Q: A tyrosine sits among acidic residues on an exposed loop of this target. What is the protein, and how firm are the answers about binding it?

A: It is a DUF6892 domain-containing protein from Flavobacteriaceae, possibly just one domain of it. Every structure and outcome here is computed, and none is measured.

Q: The target sequence is: MNTTLQFKDFGFKLAVINELMYNQDILQPKIDAYTFIEKQRNLTASDAYDVIEEEGYDIIPEIKEYFENLEITESMVHEITELSSDGGDDIYLQIIPFWDGEDNVYDVTSAEDVKLLPNLKRATLLFEYPGEQLVKEFKELGVELESI

The starting antibody Fv is: VH: QVQLVQSGAEVKKPGASVKVSCKASGYISTSHIISWVRQAPGQGIEWMGWIRLFADPINYAQKVQGRVTMTTDRSTSTAYMDLRSLRSDDTAVYYCARLGSSSSRSSGDPRYKDVWGQGTTVTVSS VL: DVVMTQSPLSLPVTLGQPASISCRSSQSLSPSKANRRLNWFQQRPGQSPRRLIYKLSNRDSGVPDRFSGSGSGTDFTLKISRVEAEDVGFYYCMQMPPRSRTFGGGTKVEIK

Folding the sequences together gives this model.
């Protein structure tokens, strides 16, 4: 009974993937944009570098789609008590290699996915402007939402 | 609305250092990037480098590489630009800025419009 | 390194007449996307710069529609269809190389 979780908020899912793949090293392999595109597009390392140089200010669709479709199970997240996201975390730079932070592409906008993490107590997440309502919704679900 | 307020004017001698501060107020995020630029008297704008808030510097311009350090202080929401081994040609108005992004989803949104500090005049004279 | 060259350096113009400012990049940063990475800034006398145009041709909020940006490849243009007194100042193009920014040398617009 290890159910695959269905996330509704991409920003929240990215925070969970960041914890599992980059912080805990549970999800393998760690995605690196250069290596991923080399394999995904059947390129040499040099050609993959050129692709990133050209596309790196935009979303790389293959990487975004990979994270959107990545299966996360109940057992993977059961022990998560804290999510700590930072705009400098590696996961965001895999999707937009030259990401400059002047947009809301990774913002968490909903508390709906909090229920997927039964032991979550504290979170620092990316959001453009959380507002009092979003903070309150997290707190009502038992999660202390901290902004920077 | 984000505001950037810079420290006051500085007069320095060649060989000294200057540290310009840039305090952010209003909405800020760890995803935001602060650029530092300078403008010598009668000259154009020169980009010096940038730092993601509360992280390590991303990149420095080659002309100042080795002489500049950009940092942030989370407790005061302040970015700093420290320029060492000053020369007379470092005389300029120094600006901190969020230069705005051309990225996809929120392009053109007033919340992601460029924001500039008021400028800090640094005069290097013997 | 990408170098942005602007011309003219000084542009005296009669009120109500059009003005055109050129910006040229030393290299194309992306044949399909280089145009989308070009911005224009205005600096009025005694003020900090402000962005006028992003992504080649999009006006920022509050920028009058007399300003327009265009270009392709390595050649870019800012046009002011009818210059007004408040348009006096310096204009800068800015390109976005990988993980960096590069400004043009500037063009001074003044009323003759």
């Amino acid at each position: 009974m290890n159910t695959t979780l269905q996330f509704k908020d991409f920003g929240f899912k990215l925070a969970v993937i960041n914890e599992l793949m980059y912080n805990q090293d549970i999800l393998q392999p760690k995605i690196d944009a250069y290596t991923f595109i080399e394999k995904q597009r059947n390129l040499t390392a040099s050609d993959a570098y050129d692709v990133i140089e050209e596309e790196g200010y935009d979303i790389i669709p293959e990487i975004k789609e990979y994270f959107e479709n990545l299966e996360i199970t109940e057992s993977m997240v059961h022990e998560i008590t804290e999510l700590s996201s930072d705009g400098g975390d590696d996961i965001y730079l895999q999707i937009i290699p030259f990401w400059d932070g002047e947009d809301n592409v990774y913002d968490v906008t909903s508390a709906e996915d909090v229920k997927l993490l039964p032991n979550l107590k504290r979170a620092t997440l990316l959001f453009e402007y959380p507002g009092e309502q979003l903070v309150k919704e997290f707190k009502e679900l038992g999660v202390e939402l901290e902004s920077i | 609305q984000v505001q950037l307020v810079q420290s006051g004017a500085e007069v320095k001698k060649p060989g000294a250092s200057v540290k310009v501060s840039c305090k952010a107020s209003g909405y800020i995020s760890t995803s935001h990037i602060i650029s530092w630029v300078r403008q010598a008297p009668g000259q154009g704008i020169e980009w010096m480098g940038w730092i993601r808030l509360f992280a390590d510097p991303i990149n420095y311009a080659q002309k100042v590489q080795g002489r500049v350090t950009m940092t942030t202080d989370r407790s005061t929401s302040t970015a700093y630009m420290d320029l060492r081994s000053l020369r007379s040609d470092d005389t300029a108005v120094y600006y901190c800025a969020r230069l705005g992004s051309s990225s996809s989803r929120s392009s053109g949104d007033p919340r992601y419009k460029d924001v500039w500090g008021q400028g800090t005049t640094v005069t290097v004279s013997s | 390194d990408v170098v942005m060259t602007q011309s003219p350096l000084s542009l005296p113009v009669t009120l109500g007449q059009p003005a055109s400012i050129s910006c040229r990049s030393s290299q194309s940063l992306s044949p399909s996307k280089a145009n989308r990475r070009l911005n224009w800034f205005q600096q009025r006398p005694g003020q900090s710069p402000r962005r006028l145009i992003y992504k080649l041709s999009n006006r920022d909020s509050g920028v009058p529609d007399r300003f327009s940006g265009s270009g392709s490849g390595t050649d870019f243009t800012l046009k002011i269809s009818r210059v007004e007194a408040e348009d006096v100042g310096f204009y800068y193009c800015m390109q976005m190389p990988p993980r960096s920014r590069t400004f043009g040398g500037g063009t001074k617009v003044e009323i003759k």

How are residues named?

A: Binder residues carry HC for heavy chain or LC for light chain, numbered sequentially along each chain without an antibody scheme. Unlabelled residues, such as that tyrosine, Y57, are the target's. Each trial mutates the template, the best design so far.

Q: The first trial is HC G108N, at a CDR-H3 glycine with no steady target contact. How does it alter the interaction?

A: The predicted interaction is enhanced, and HC G108N enters the template. The asparagine makes no steady contact either. Elsewhere, HC I28 forms a backbone hydrogen bond with E128, and HC S29 bonds to the L126 backbone and rests on F127, while HC R111 stops packing against E128. The benefit is presumably indirect, perhaps from restricting a flexible loop.

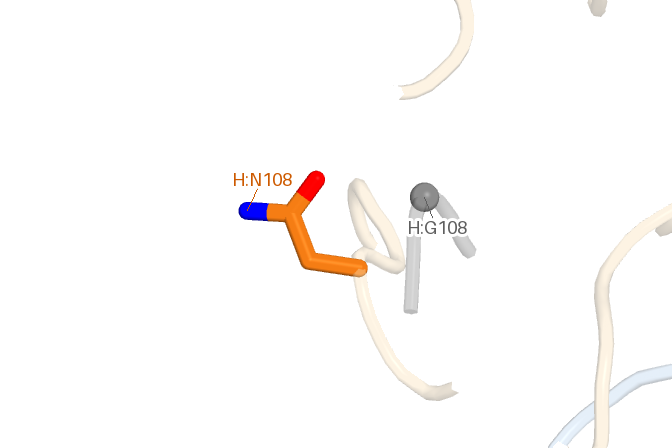
HC G108N, with no target residue near enough to draw; close-ups show the old side chain gray, the new one orange and target residues blue. The close-ups each come from a single predicted structure, whose polar contacts are dashed; some don't hold up in repeat predictions, and the text doesn't count them.

Q: LC R99, in CDR-L3, hydrogen-bonds to Y34, bonds to Y57 through its backbone and lies against F98. True or false: LC R99I binds less tightly than the template.

A: True, it is predicted to bind far less tightly. No reliable pose emerges, so new contacts cannot be read. Arginine's long reach and polar tip may suit this acidic surface better than a short hydrophobic group.

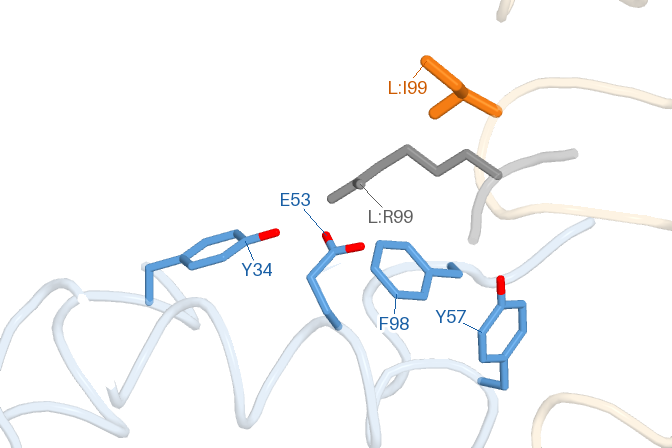
LC R99I with target Y34, E53, Y57 and F98.

Q: Its neighbor LC P98 nestles against E53 and F98. Is LC P98G an upgrade or a downgrade?

A: A large predicted downgrade. Glycine makes a backbone hydrogen bond to Y57 but loses that packing, and the HC I28 and HC S29 contacts go too. The proline ring probably supplies both a fitted surface and loop stiffness.

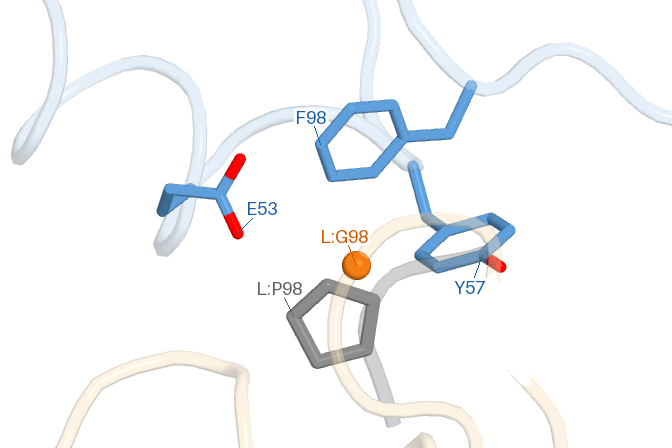
LC P98G with target E53, Y57 and F98.

Q: HC S31, in CDR-H1, touches W99. Is HC S31E expected to increase affinity?

A: No, a large decrease is expected. The pose shifts, glutamate lies against G87 instead, and HC P110 meets Y129. The spot probably needs a small residue, and negative charge is unlikely to help near D100 and E102.

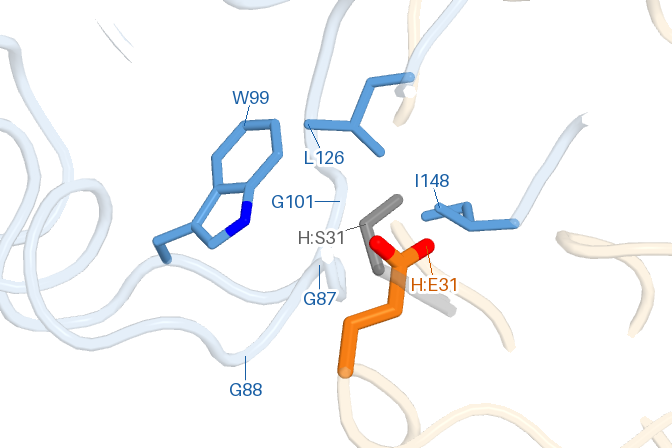
HC S31E with target G87, G88, W99, G101, L126 and I148.

Q: HC Y27, in the same loop, only grazes F127. True or false: HC Y27E changes binding very little.

A: False, modelled binding deteriorates sharply. Glutamate rests on Y129, and HC S101 and HC S102 gain hydrogen bonds to D100, but HC I28 and HC S29 lose their contacts. The tyrosine may support the loop's shape, or the added charge may be unwelcome near E128.

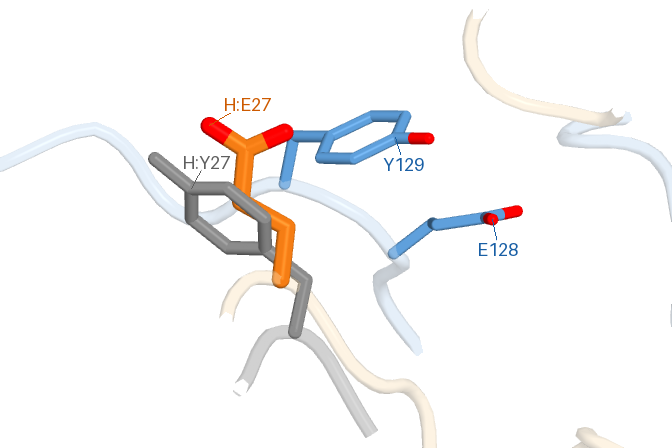
HC Y27E with target E128 and Y129.

Q: HC R111, in CDR-H3, forms a salt bridge with D107 and leans on F127. What does HC R111W do to the interaction?

A: It is greatly diminished in the prediction. Tryptophan lies against E128 but cannot make a salt bridge. This acidic patch seems to favor positive charge over aromatic bulk.

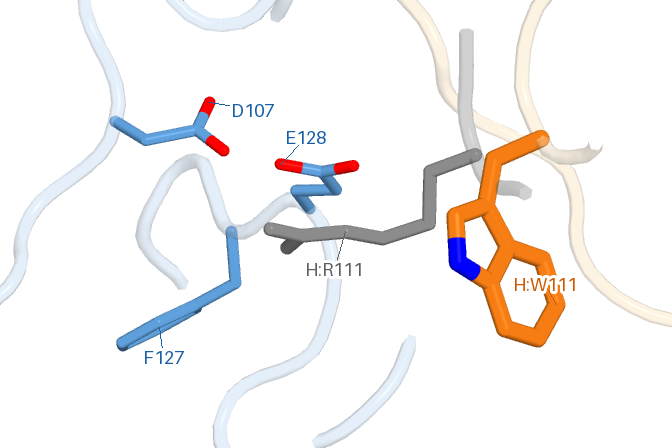
HC R111W with target D107, F127 and E128.

Q: HC G26, in CDR-H1, has no lasting target contact. Does HC G26R bind less tightly than the template?

A: Yes, binding is predicted to be weaker. Arginine just brushes Y129 and finds no acidic partner, while HC Y112 loses a hydrogen bond to the D103 backbone. The loop may need glycine's backbone freedom here.

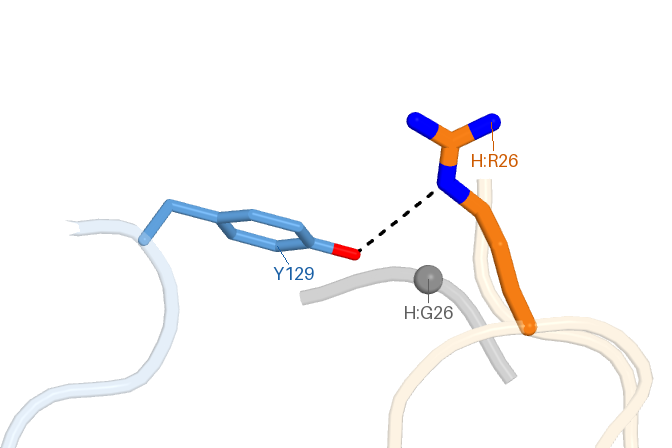
HC G26R with target Y129.

Q: LC P97, in CDR-L3, hydrogen-bonds to Y57 through its backbone. Is LC P97V an upgrade or a downgrade?

A: A steep downgrade, as modelled. Valine has no steady contact and the pose moves, bringing HC R105 to G101, D103 and D107. Proline likely holds the backbone in position for Y57.

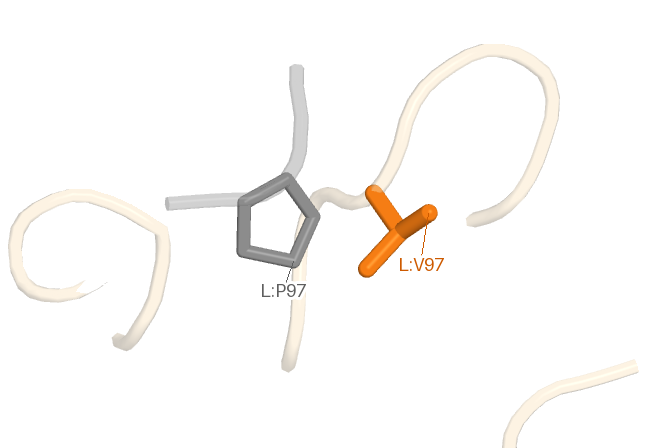
LC P97V, with no target residue near enough to draw.

Q: LC P98L replaces the proline that sits against E53 and F98. Is higher affinity expected?

A: No, much lower affinity is expected, and the complex has no dependable pose. With glycine and leucine both faring badly, proline's shape and rigidity seem to matter more than hydrophobic bulk.

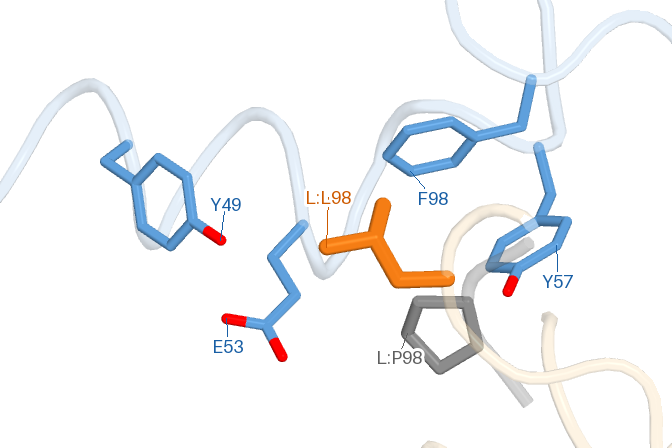
LC P98L with target Y49, E53, Y57 and F98.

Q: HC R105, in CDR-H3, hydrogen-bonds to N104. True or false: HC R105Y leaves binding about the same.

A: False, predicted binding improves, and HC R105Y joins HC G108N in the template. Tyrosine packs among D58, I59, I96 and V105 and hydrogen-bonds to the I59 backbone. HC S104 also gains a bond to D58, HC S102 a bond to D100, and HC S31 packing with G101. The ring probably covers a hydrophobic patch that arginine leaves unused. The HC I28 and HC S29 contacts vanish here too, so losing them need not explain the earlier setbacks.

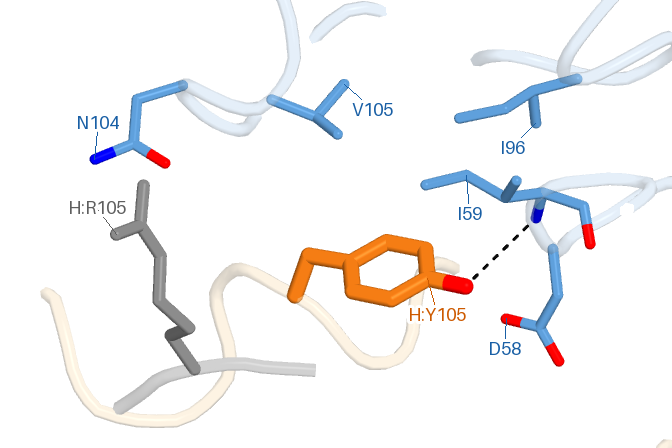
HC R105Y with target D58, I59, I96, N104 and V105.

Q: HC S31 now touches W99 and G101 and hydrogen-bonds to the G101 backbone. How does HC S31V alter the interaction?

A: The computed interaction is much diminished. Valine merely skims E102, and HC T30 loses D86, G87 and I148, although LC R36 gains a salt bridge with D58. Taken with the glutamate result, this suggests a tight space suited to serine's small hydroxyl group.

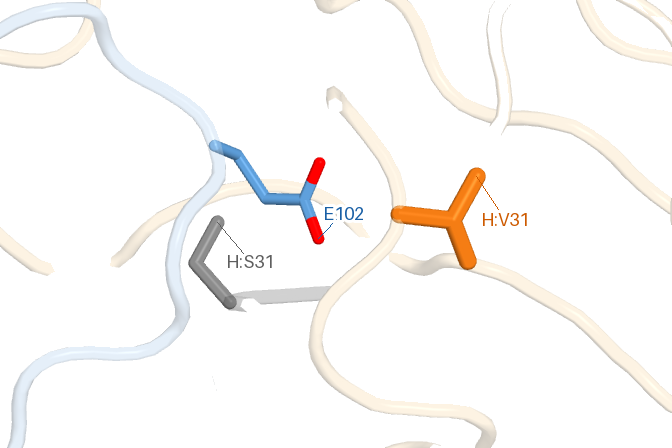
HC S31V with target E102.

Q: LC P98 still rests on E53 and F98. True or false: on this template, LC P98G weakens binding.

A: True, predicted binding is again far weaker. Glycine's backbone bonds to Y57, but LC P97 and LC R99 lose their own bonds to it. The proline plausibly positions both its neighbors.

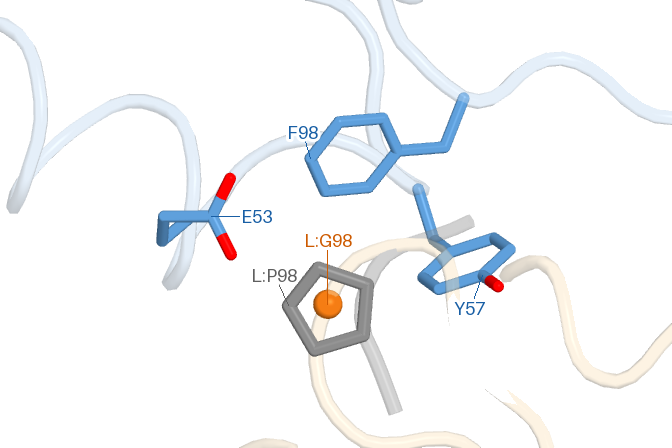
LC P98G with target E53, Y57 and F98.

Q: LC R99 keeps its backbone bond to Y57 and its contact with F98. Is LC R99L an upgrade or a downgrade?

A: A predicted downgrade. Leucine holds no steady contact, LC M96 comes off Y57, and LC S30 stops packing against E54. As with isoleucine, a hydrophobic side chain seems a poor substitute for arginine, even beside F98.

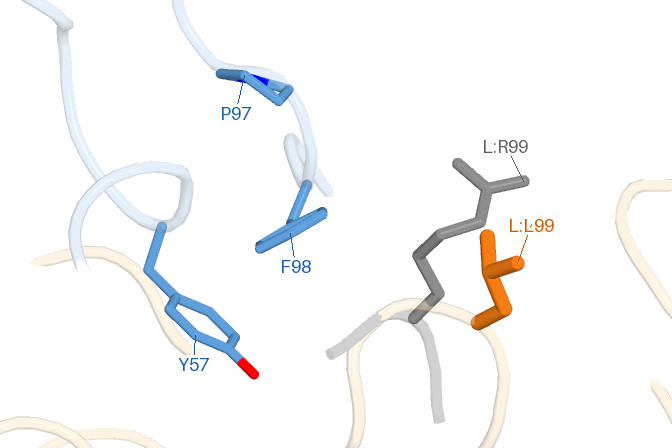
LC R99L with target Y57, P97 and F98.

Q: HC S102, in CDR-H3, touches Y57 and hydrogen-bonds to D100 through both backbone and side chain. Should HC S102P raise affinity?

A: No, a large drop is expected, with no trustworthy pose. Proline has neither a backbone NH nor a hydroxyl, which likely leaves D100 without these hydrogen bonds.

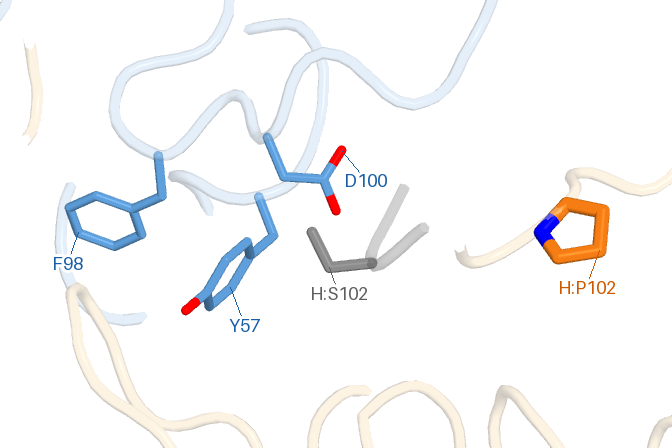
HC S102P with target Y57, F98 and D100.

Q: LC P97R replaces the proline whose backbone bonds to Y57. True or false: binding changes very little.

A: False, predicted binding deteriorates badly, and the placement is too uncertain to describe. Positive charge does not make up for the lost ring, which, as with valine, points to a role in loop geometry.

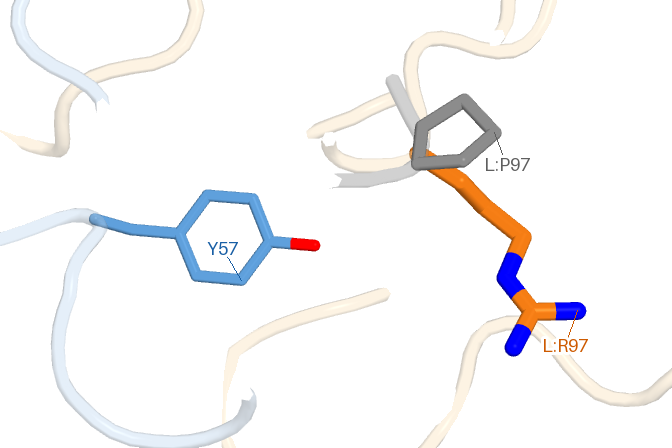
LC P97R with target Y57.

Q: HC Y112, in CDR-H3, lies against E102 and D103. How does HC Y112Q affect the interaction?

A: It is diminished in the model. Glutamine and HC G100 hydrogen-bond to E102, and HC R111 pairs with D107, but the original packing goes and HC Y105 loses contact with D58. The broad ring appears to be worth more than the added polar bonds.

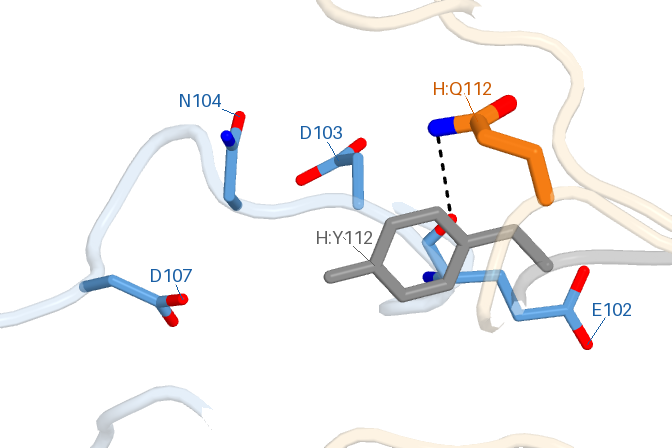
HC Y112Q with target E102, D103, N104 and D107.

Q: HC A55, in CDR-H2, makes no steady target contact. True or false: HC A55I binds less tightly than the template.

A: True, far less tightly by prediction. Isoleucine reaches G88 and HC Y27 gains bonds to the F127 and E128 backbones, but HC S31 loses its bond to G101. The extra bulk may nudge the heavy chain out of place, though the contacts do not settle this.

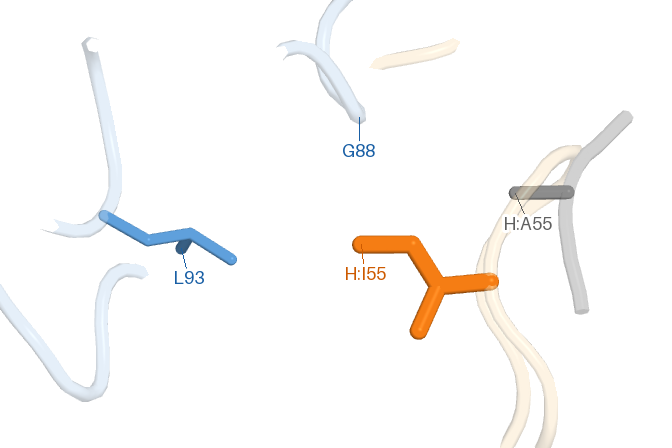
HC A55I with target G88 and L93.

Q: Which design is best overall?

A: HC G108N + HC R105Y, which is predicted to bind far better than the start and has a confidently modelled interface.

Its sequence is: VH: QVQLVQSGAEVKKPGASVKVSCKASGYISTSHIISWVRQAPGQGIEWMGWIRLFADPINYAQKVQGRVTMTTDRSTSTAYMDLRSLRSDDTAVYYCARLGSSSSYSSNDPRYKDVWGQGTTVTVSS VL: DVVMTQSPLSLPVTLGQPASISCRSSQSLSPSKANRRLNWFQQRPGQSPRRLIYKLSNRDSGVPDRFSGSGSGTDFTLKISRVEAEDVGFYYCMQMPPRSRTFGGGTKVEIK

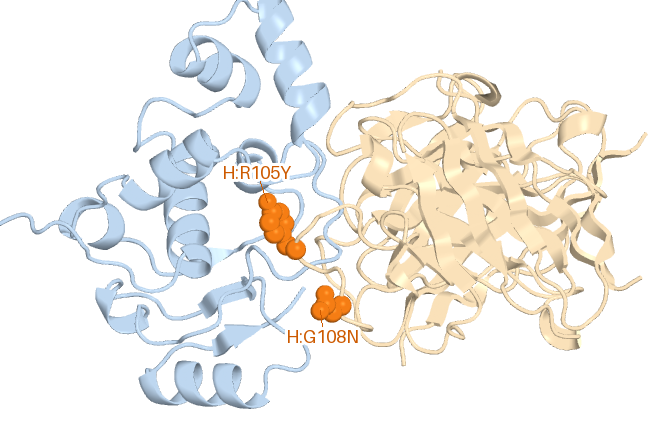
The whole final complex, with the target pale blue, the binder pale orange and side chains that differ from the start as orange spheres.

Q: What does this target want from a binder?

A: Around Y57 and F98, the predictions favor a stiff CDR-L3, with prolines at LC 97 and LC 98 and arginine at LC 99. They favor tyrosine at HC 105 for the I59, I96 and V105 patch, and at HC 112 against E102 and D103. Serines at HC 31 and HC 102 suit the close hydrogen bonding to G101 and D100. Asparagine is preferred to glycine at HC 108, despite making no steady contact.

The acidic surface pairs with basic residues: HC R111 with E128, HC R98 with E102, HC R74 with D86, LC R101 with D100, and LC K33 and LC R37 with D58. Of these binder residues, only HC R111 is tested by mutation. The predictions disfavor glutamate at HC 27 or HC 31, extra bulk at HC 26, HC 31 or HC 55, proline at HC 102, hydrophobic replacements for LC R99 or HC R111, and loss of either of those CDR-L3 prolines.